# A helical minibinder against an insect RNA helicase

The target is an ATP-dependent RNA helicase from Endopterygota, and the sequence used may represent a single domain of it.

Target sequence: MQAMPVMLQKKHSLLACAPTGSGKTAAFLVPIIRDLETPKKAGFRALIVCPTRELARQILRECSRLCEGMNFKLHLITKTQKAEEVYSPEKTRRFDILISTPNRICFLLSENLLDLSGVQWLADS

The site is a largely nonpolar surface assembled from strands, a helix and neighboring loops, with a few acidic side chains among them. The binder, a protein of 76 residues, meets it with its first two helices.

Starting binder: EPLSREELIRIIVGFLAIAYENSSSEEIAKVLAEIRKVFEKGKITREEIKKIEDKHYKDVEIEGNNVTFDPSKPKQ

The predicted pose of the binder on its target:
């Protein structure tokens, strides 16, 4: 049985839905972190979509805790003002994991500021 | 023609932007599970996604925009 979530790059797409407040955040984050193995400076490889900014911050803190000592680069989108000064495929290549509410992702995509072609994992929290 | 991985991601994120405000987590999970099943067969197309959206979101259209995420249109 494949673990949930399942990787997008395998023959099975993976969409993980973990209810907030279930105490199960580690259940979907650990498989993602283990599969990514190491930082690679190859842009975002995992995308975690959250319904609220508070949950996104909570996910960032938990992911940071789980990744302690592994040097993964996590990024939380906090604002979209002057986004071109912060975002481009080159400027975000150093990151591995993107965490955000969906409207901010959509905005950056519409402005061509975000490269998601390397994303192997998509999780809905 | 089958969607690329990036196109699928754009569609799913666009869906979530609307669904988080209009649907329960259980409804969202059903839609994502159907999308995953279609993707696992290796033939996920825009038309297949449209069928899934229509099946689950016919009642949502009345209050606002349909759950439509067309990756060719996010650039306005």
């Amino acid at each position: 049985m494949q673990a949930m979530p399942v990787m997008l790059q395998k023959k099975h797409s993976l969409l993980a839905c973990a209810p907030t407040g279930s105490g199960k955040t580690a259940a979907f984050l650990v498989p993602i972190i283990r599969d990514l193995e190491t930082p690679k400076k190859a842009g975002f490889r995992a995308l975690i979509v959250c319904p609220t900014r508070e949950l996104a911050r909570q996910i960032l803190r938990e992911c940071s805790r789980l990744c302690e000592g592994m040097n993964f680069k996590l990024h939380l989108i906090t604002k979209t003002q002057k986004a071109e000064e912060v975002y481009s495929p080159e400027k975000t290549r150093r990151f591995d994991i993107l965490i955000s509410t969906p409207n901010r992702i959509c905005f950056l995509l519409s402005e061509n500021l975000l490269d998601l072609s390397g994303v192997q994992w998509l999780a809905d929290s | 023609e089958p969607l690329s991985r990036e196109e699928l991601i754009r569609i799913i994120v666009g869906f979530l932007a609307i669904a988080y405000e209009n649907s329960s987590s259980e409804e969202i999970a059903k839609v994502l599970a159907e999308i995953r099943k279609v993707f696992e067969k290796g033939k996920i197309t825009r038309e297949e996604i449209k069928k899934i959206e229509d099946k689950h979101y016919k009642d949502v259209e009345i209050e606002g925009n349909n759950v439509t995420f067309d990756p060719s249109k996010p650039k306005q």

All structures and changes in binding described here come from computer prediction, and none is a laboratory measurement. Each design introduces mutations into the best binder so far, called the parent, and is compared with it.

## 1. Arg5 to Tyr, Ile28 to Pro, Glu40 to Asp

Changing Arg5 to Tyr, Ile28 to Pro and Glu40 to Asp is expected to hurt. Arg5 rests against target Leu8, whereas the tyrosine only grazes target Ser13, Val119 and Gln120. Binder Glu21 gains a hydrogen bond to target Asn103, but binder Tyr20 loses its bond to the backbone of target Val49. Proline may distort the second helix, although its effect cannot be separated from the others.

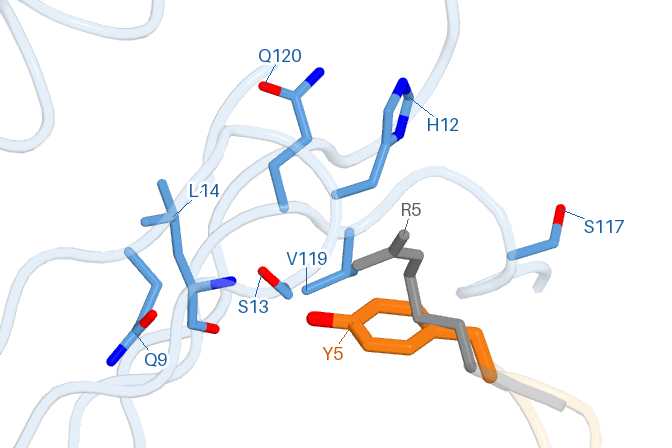
Arg5 to Tyr near target Ser13, Val119 and Gln120, with the old side chain gray, the new one orange and target residues blue. These views use one predicted model apiece and draw its polar contacts as dashes; some don't hold up in repeat predictions, and the text doesn't count them.

## 2. Arg5 to Thr, Ala17 to Tyr, Tyr20 to Met

The combination of Arg5 to Thr, Ala17 to Tyr and Tyr20 to Met is strongly disfavored by the calculation. In the parent, Ala17 lies against target Pro102, while Tyr20 covers target Val49, Cys50, Pro51 and Pro102 and hydrogen-bonds to the target's Val49 backbone and Asp124. Methionine cannot reproduce those bonds, and tyrosine may be too large for position 17. The mutant has no reliable placement, so both explanations are tentative.

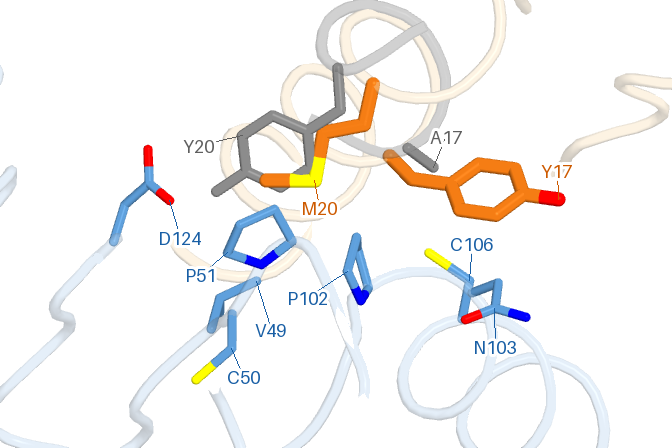
Tyr20 to Met and Ala17 to Tyr, with target Val49, Pro51, Pro102 and Asp124.

## 3. Ala17 to Val

Ala17 to Val, on its own, comes out behind in the prediction. Valine keeps the contact with target Pro102 and also reaches target Asn103. Added contact need not mean a better fit: a β-branched side chain suits a helix less well than alanine and may crowd this close approach.

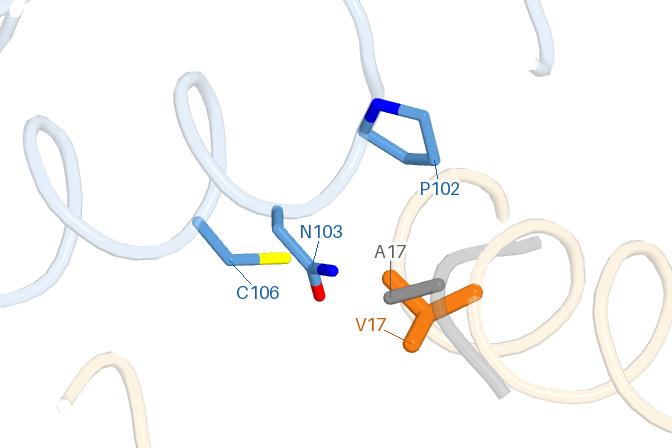
Ala17 to Val beside target Pro102, Asn103 and Cys106.

## 4. Ile9 to Trp, Val13 to Ala, Lys75 to Leu

Together, Ile9 to Trp, Val13 to Ala and Lys75 to Leu are predicted to be very harmful. No dependable bound arrangement emerges. The parent sets Ile9 against target Val119 and Leu122, and Val13 against target Pro102 and Ile105, while Lys75 makes no lasting contact. Enlarging one nonpolar side chain and shrinking the next plausibly spoils the match between the surfaces.

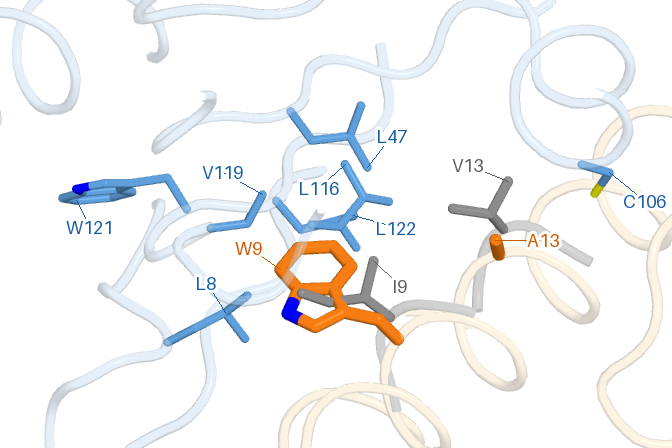
Ile9 to Trp and Val13 to Ala, overlaid on the parent's pose, near target Cys106, Val119 and Leu122.

## 5. Arg10 to Lys, Ser23 to Leu, Pro74 to Leu

Changing Arg10 to Lys, Ser23 to Leu and Pro74 to Leu is expected to help. Lysine preserves the positive charge and, like arginine, leans on target Leu109. Both new leucines lie in loops without persistent target contact, while binder Arg36 now meets target Leu15. The benefit may be indirect and cannot be assigned to one mutation. All three pass into the new parent.

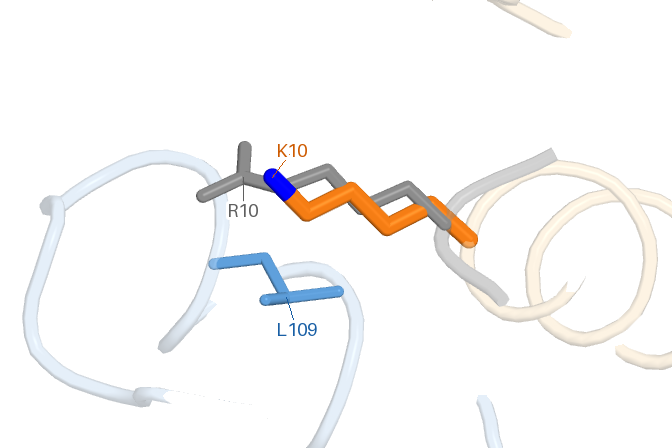
Arg10 to Lys next to target Leu109.

## 6. Glu53 to Ile

Glu53 to Ile comes out ahead in the prediction. The position lies in the binder's third helix, where neither side chain engages the target steadily, so the contacts offer no explanation. An effect on the binder's own fold is possible. This design becomes the parent.

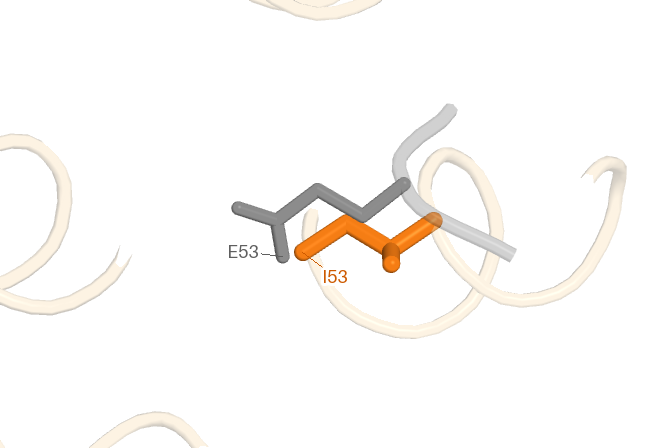
Glu53 to Ile, with no target residue near enough to be shown.

## 7. Glu6 to Asp

Mutating Glu6 to Asp is expected to reduce affinity. Glutamate lies along target Leu116 and Ser117 despite the like charge of nearby target Asp115. Aspartate, one methylene shorter, scarcely reaches that pair. Binder Ile9 picks up a contact with target Leu122, but this apparently does not offset the shorter reach or aspartate's weaker preference for helices.

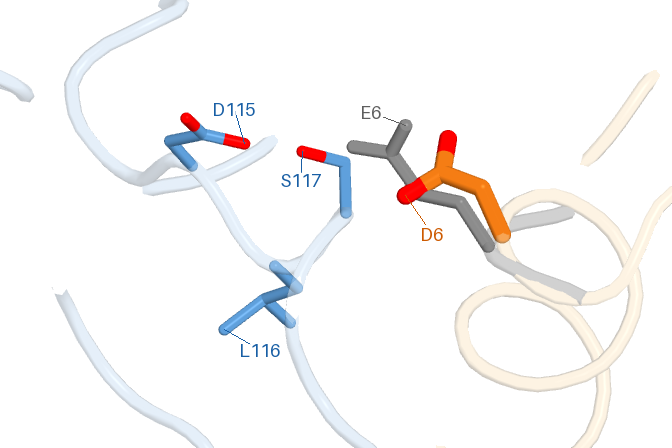
Glu6 to Asp beside target Asp115, Leu116 and Ser117.

## 8. Val13 to Trp, Glu26 to Tyr, Phe39 to His

The calculation strongly disfavors a design with Val13 to Trp, Glu26 to Tyr and Phe39 to His. It yields no trustworthy complex, leaving only the parent as a guide. Tryptophan probably overfills the space at target Pro102 and Ile105, and histidine is a more polar partner than phenylalanine for target Leu14. Glu26 has only a glancing contact with target Met1 to lose.

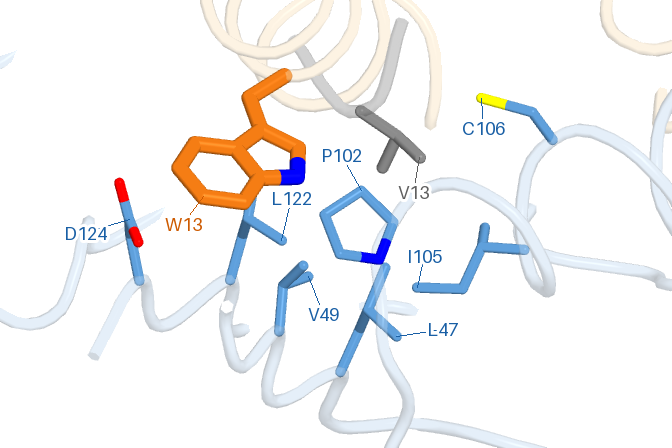
Val13 to Trp among target Val49, Pro102, Ile105 and Leu122.

## 9. Ile9 to Arg

The single mutation Ile9 to Arg is expected to hurt greatly. In this parent, isoleucine sits against target Leu14 and Val119; with arginine, the binder can no longer be placed with confidence. The likely cause is the cost of putting a long, charged side chain into a hydrophobic patch.

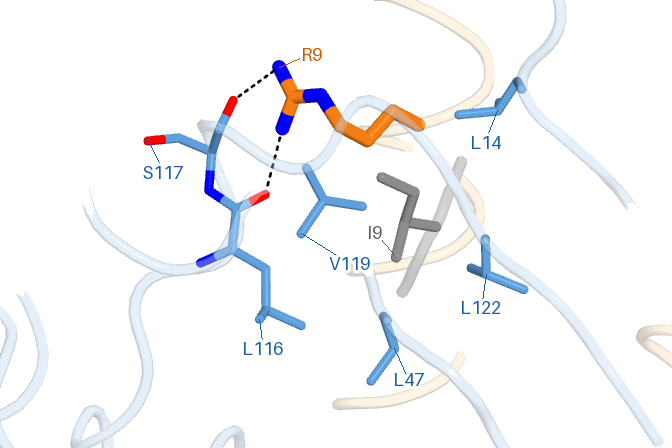
Ile9 to Arg near target Leu14, Val119 and Leu122.

## 10. Arg5 to Met

Arg5 to Met is predicted to be harmless, with no clear gain. The parent's arginine contacts target Leu14, and methionine settles against target Gln120 instead. Neither the charge nor that particular contact seems essential at this end of the first helix. The parent retains arginine.

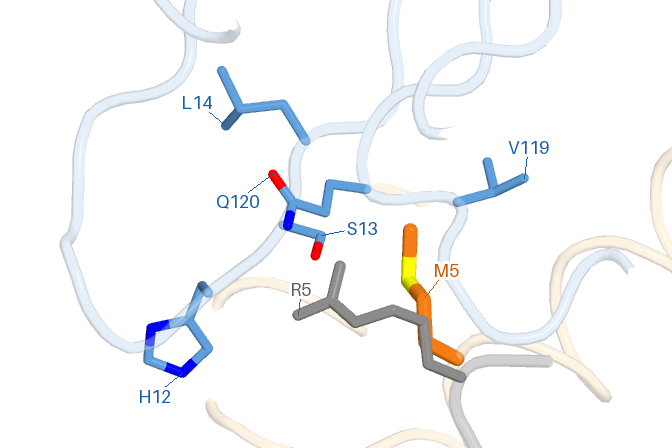
Arg5 to Met with target Leu14, Val119 and Gln120.

## 11. Tyr20 to Arg

With Tyr20 changed to Arg, the design comes out far behind in the prediction. Arginine forms a salt bridge with target Asp124 and still touches target Pro51. It gives up the ring's packing against target Val49, Cys50 and Pro102, along with the backbone hydrogen bond. An ion pair appears a poor substitute for a side chain that both covers nonpolar surface and satisfies polar groups.

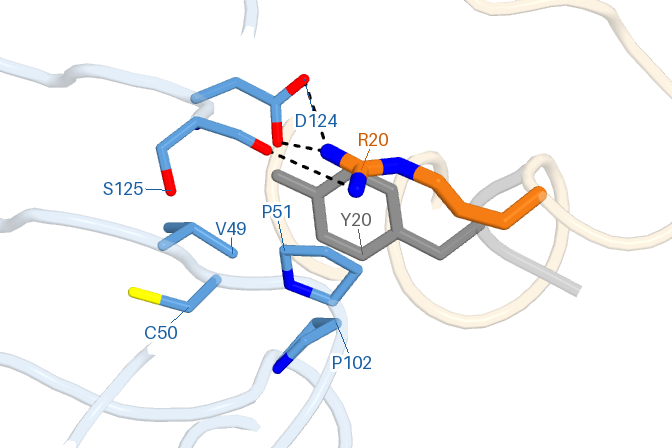
Tyr20 to Arg beside target Val49, Cys50, Pro51, Pro102 and Asp124.

## 12. Arg5 to Ala, Leu32 to Ile, Arg36 to Pro

Combining Arg5 to Ala, Leu32 to Ile and Arg36 to Pro is predicted to be harmful. Leu32 spans target Leu15, Cys17 and Asp124, but isoleucine merely brushes the first of these. Position 5 loses target Leu14, which Pro36 now touches. The binder shifts, and its Ile12 parts from target Leu15. Altered branching and a proline within the second helix could both contribute.

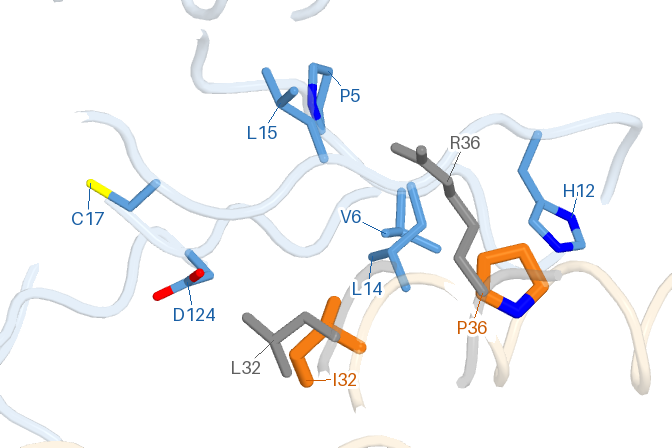
Arg36 to Pro and Leu32 to Ile near target Leu14, Leu15, Cys17 and Asp124.

## 13. Leu32 to Lys

Leu32 to Lys is expected to reduce affinity. Lysine keeps the contact with target Cys17 and forms a salt bridge with target Asp124, but loses target Leu15. Although binder Ala17 gains target Asn103, binder Tyr20 loses its backbone hydrogen bond and its packing against target Val49 and Asp124. The new ion pair seems to disturb the seating of the tyrosine.

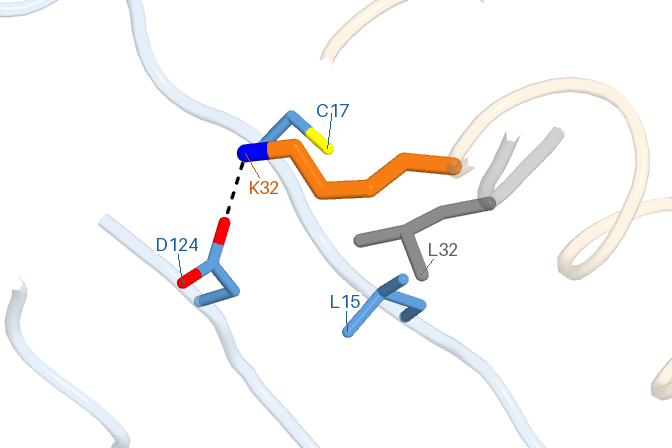
Leu32 to Lys with target Leu15, Cys17 and Asp124.

## 14. Leu8 to Ala

Leu8 to Ala is disfavored by the calculation. Leucine rests on target Leu14, whereas alanine finds no stable partner. Binder Ile12 also loses target Leu15, suggesting that Leu8 supports the neighboring hydrophobic contacts. A new hydrogen bond from binder Glu6 to the backbone of target Leu116 does not appear to compensate.

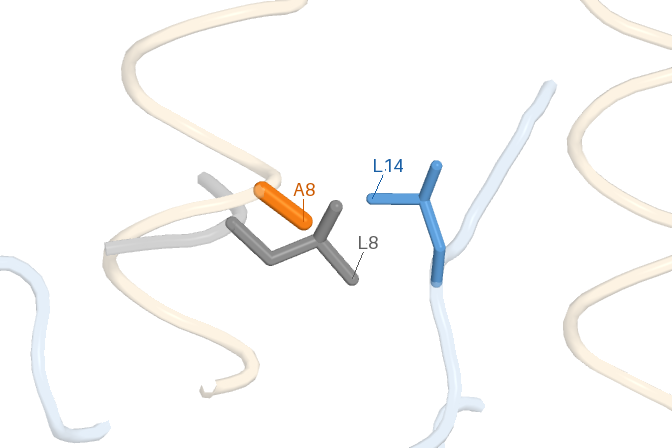
Leu8 to Ala next to target Leu14.

## 15. Arg5 to Trp, Glu6 to Tyr, Leu16 to Arg

A design carrying Arg5 to Trp, Glu6 to Tyr and Leu16 to Arg falls far behind in the prediction. The aromatic residues find partners: Trp5 meets target Leu8, Gln9, Lys10 and Leu122 and bonds to the target's Val119 backbone, while Tyr6 meets target Leu109 and Leu116. Position 16 trades its contact with target Val49 for a salt bridge to target Asp124.

The binder moves and gains other contacts, but its Ile12 leaves target Leu15 and its Tyr20 leaves target Val49. Gains at the rim seem unable to repay losses at the center.

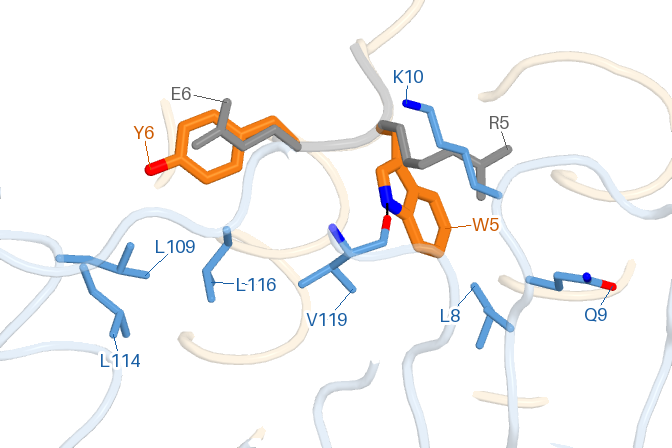
Arg5 to Trp and Glu6 to Tyr near target Leu8, Leu109, Leu116 and Val119.

## 16. Tyr20 to Ser, Phe69 to Ile, Leu74 to Lys

Tyr20 to Ser, Phe69 to Ile and Leu74 to Lys are jointly expected to hurt. Serine retains a hydroxyl but keeps none of tyrosine's contacts, although binder Ala17 gains target Asn103. The two loop positions make no lasting target contact before or after. Loss of the tyrosine is therefore the likeliest cause, though this design does not isolate it.

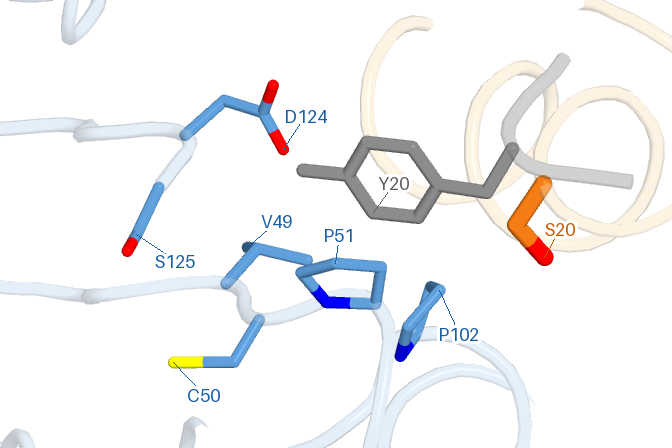
Tyr20 to Ser with target Val49, Pro51, Pro102 and Asp124.

## 17. Gly14 to Asp, Ile28 to Phe, Arg36 to Val

Mutating Gly14 to Asp, Ile28 to Phe and Arg36 to Val is predicted to be very harmful. The resulting complex is too uncertain to interpret. All three parent residues touch the target only lightly: Gly14 at target Cys106, Ile28 at target Asp124, and Arg36 at target Pro5, Val6 and Leu15. There may be little room for added charge or bulk, but these contacts do not settle the cause.

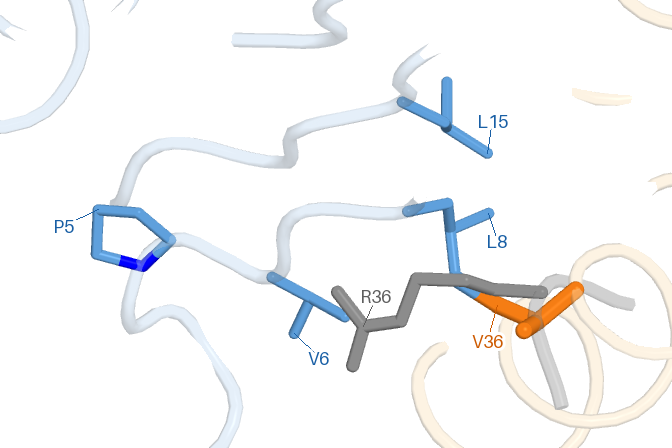
Arg36 to Val near target Pro5, Val6, Leu8 and Leu15.

## What the target wants from a binder

The best binder is design 6, which comes out far ahead of the starting sequence in the prediction. It carries Arg10 to Lys, Ser23 to Leu, Glu53 to Ile and Pro74 to Leu, and its interface is modelled with confidence.

Final binder: EPLSREELIKIIVGFLAIAYENLSSEEIAKVLAEIRKVFEKGKITREEIKKIIDKHYKDVEIEGNNVTFDPSKLKQ

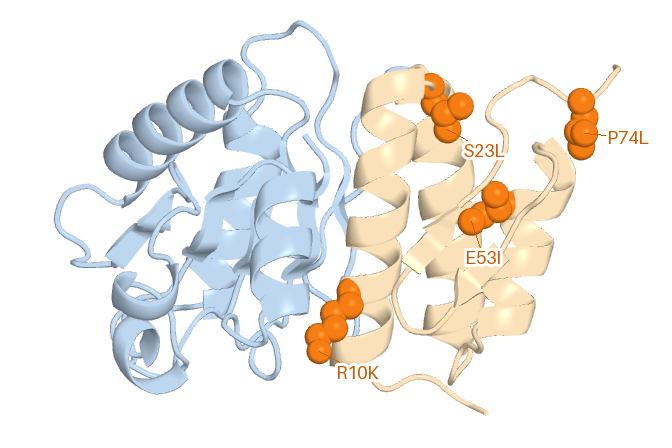
The final complex, with the target pale blue, the binder pale orange and side chains that differ from the start as orange spheres.

Of the retained mutations, only Lys10 steadily contacts the target, so the predictions favor conserving the interface while varying positions outside it. They favor a stripe of medium-sized aliphatic side chains on the first helix: Leu8, Ile9 and Ile12 over target Leu14, Leu15, Val119 and Leu122, then Val13 and Leu16 around target Pro102. A small Ala17 follows, then Tyr20, which combines aromatic packing with hydrogen bonds to target Val49 and Asp124. On the second helix, leucine is preferred at position 32, and Phe39 adds nonpolar contact with target Leu14. At the edge, binder position 6 does better with glutamate than aspartate, and position 5 accepts methionine.

The predictions disfavor charging or trimming the hydrophobic face. Designs with tryptophan at position 9 or 13, or proline in the second helix, also fare poorly, though each carries other mutations. Target Asp124 deserves particular caution: every design that offers it a salt bridge, from binder position 16, 20 or 32, sacrifices nonpolar contact and the hydrogen bond to target Val49, and comes out behind in the prediction.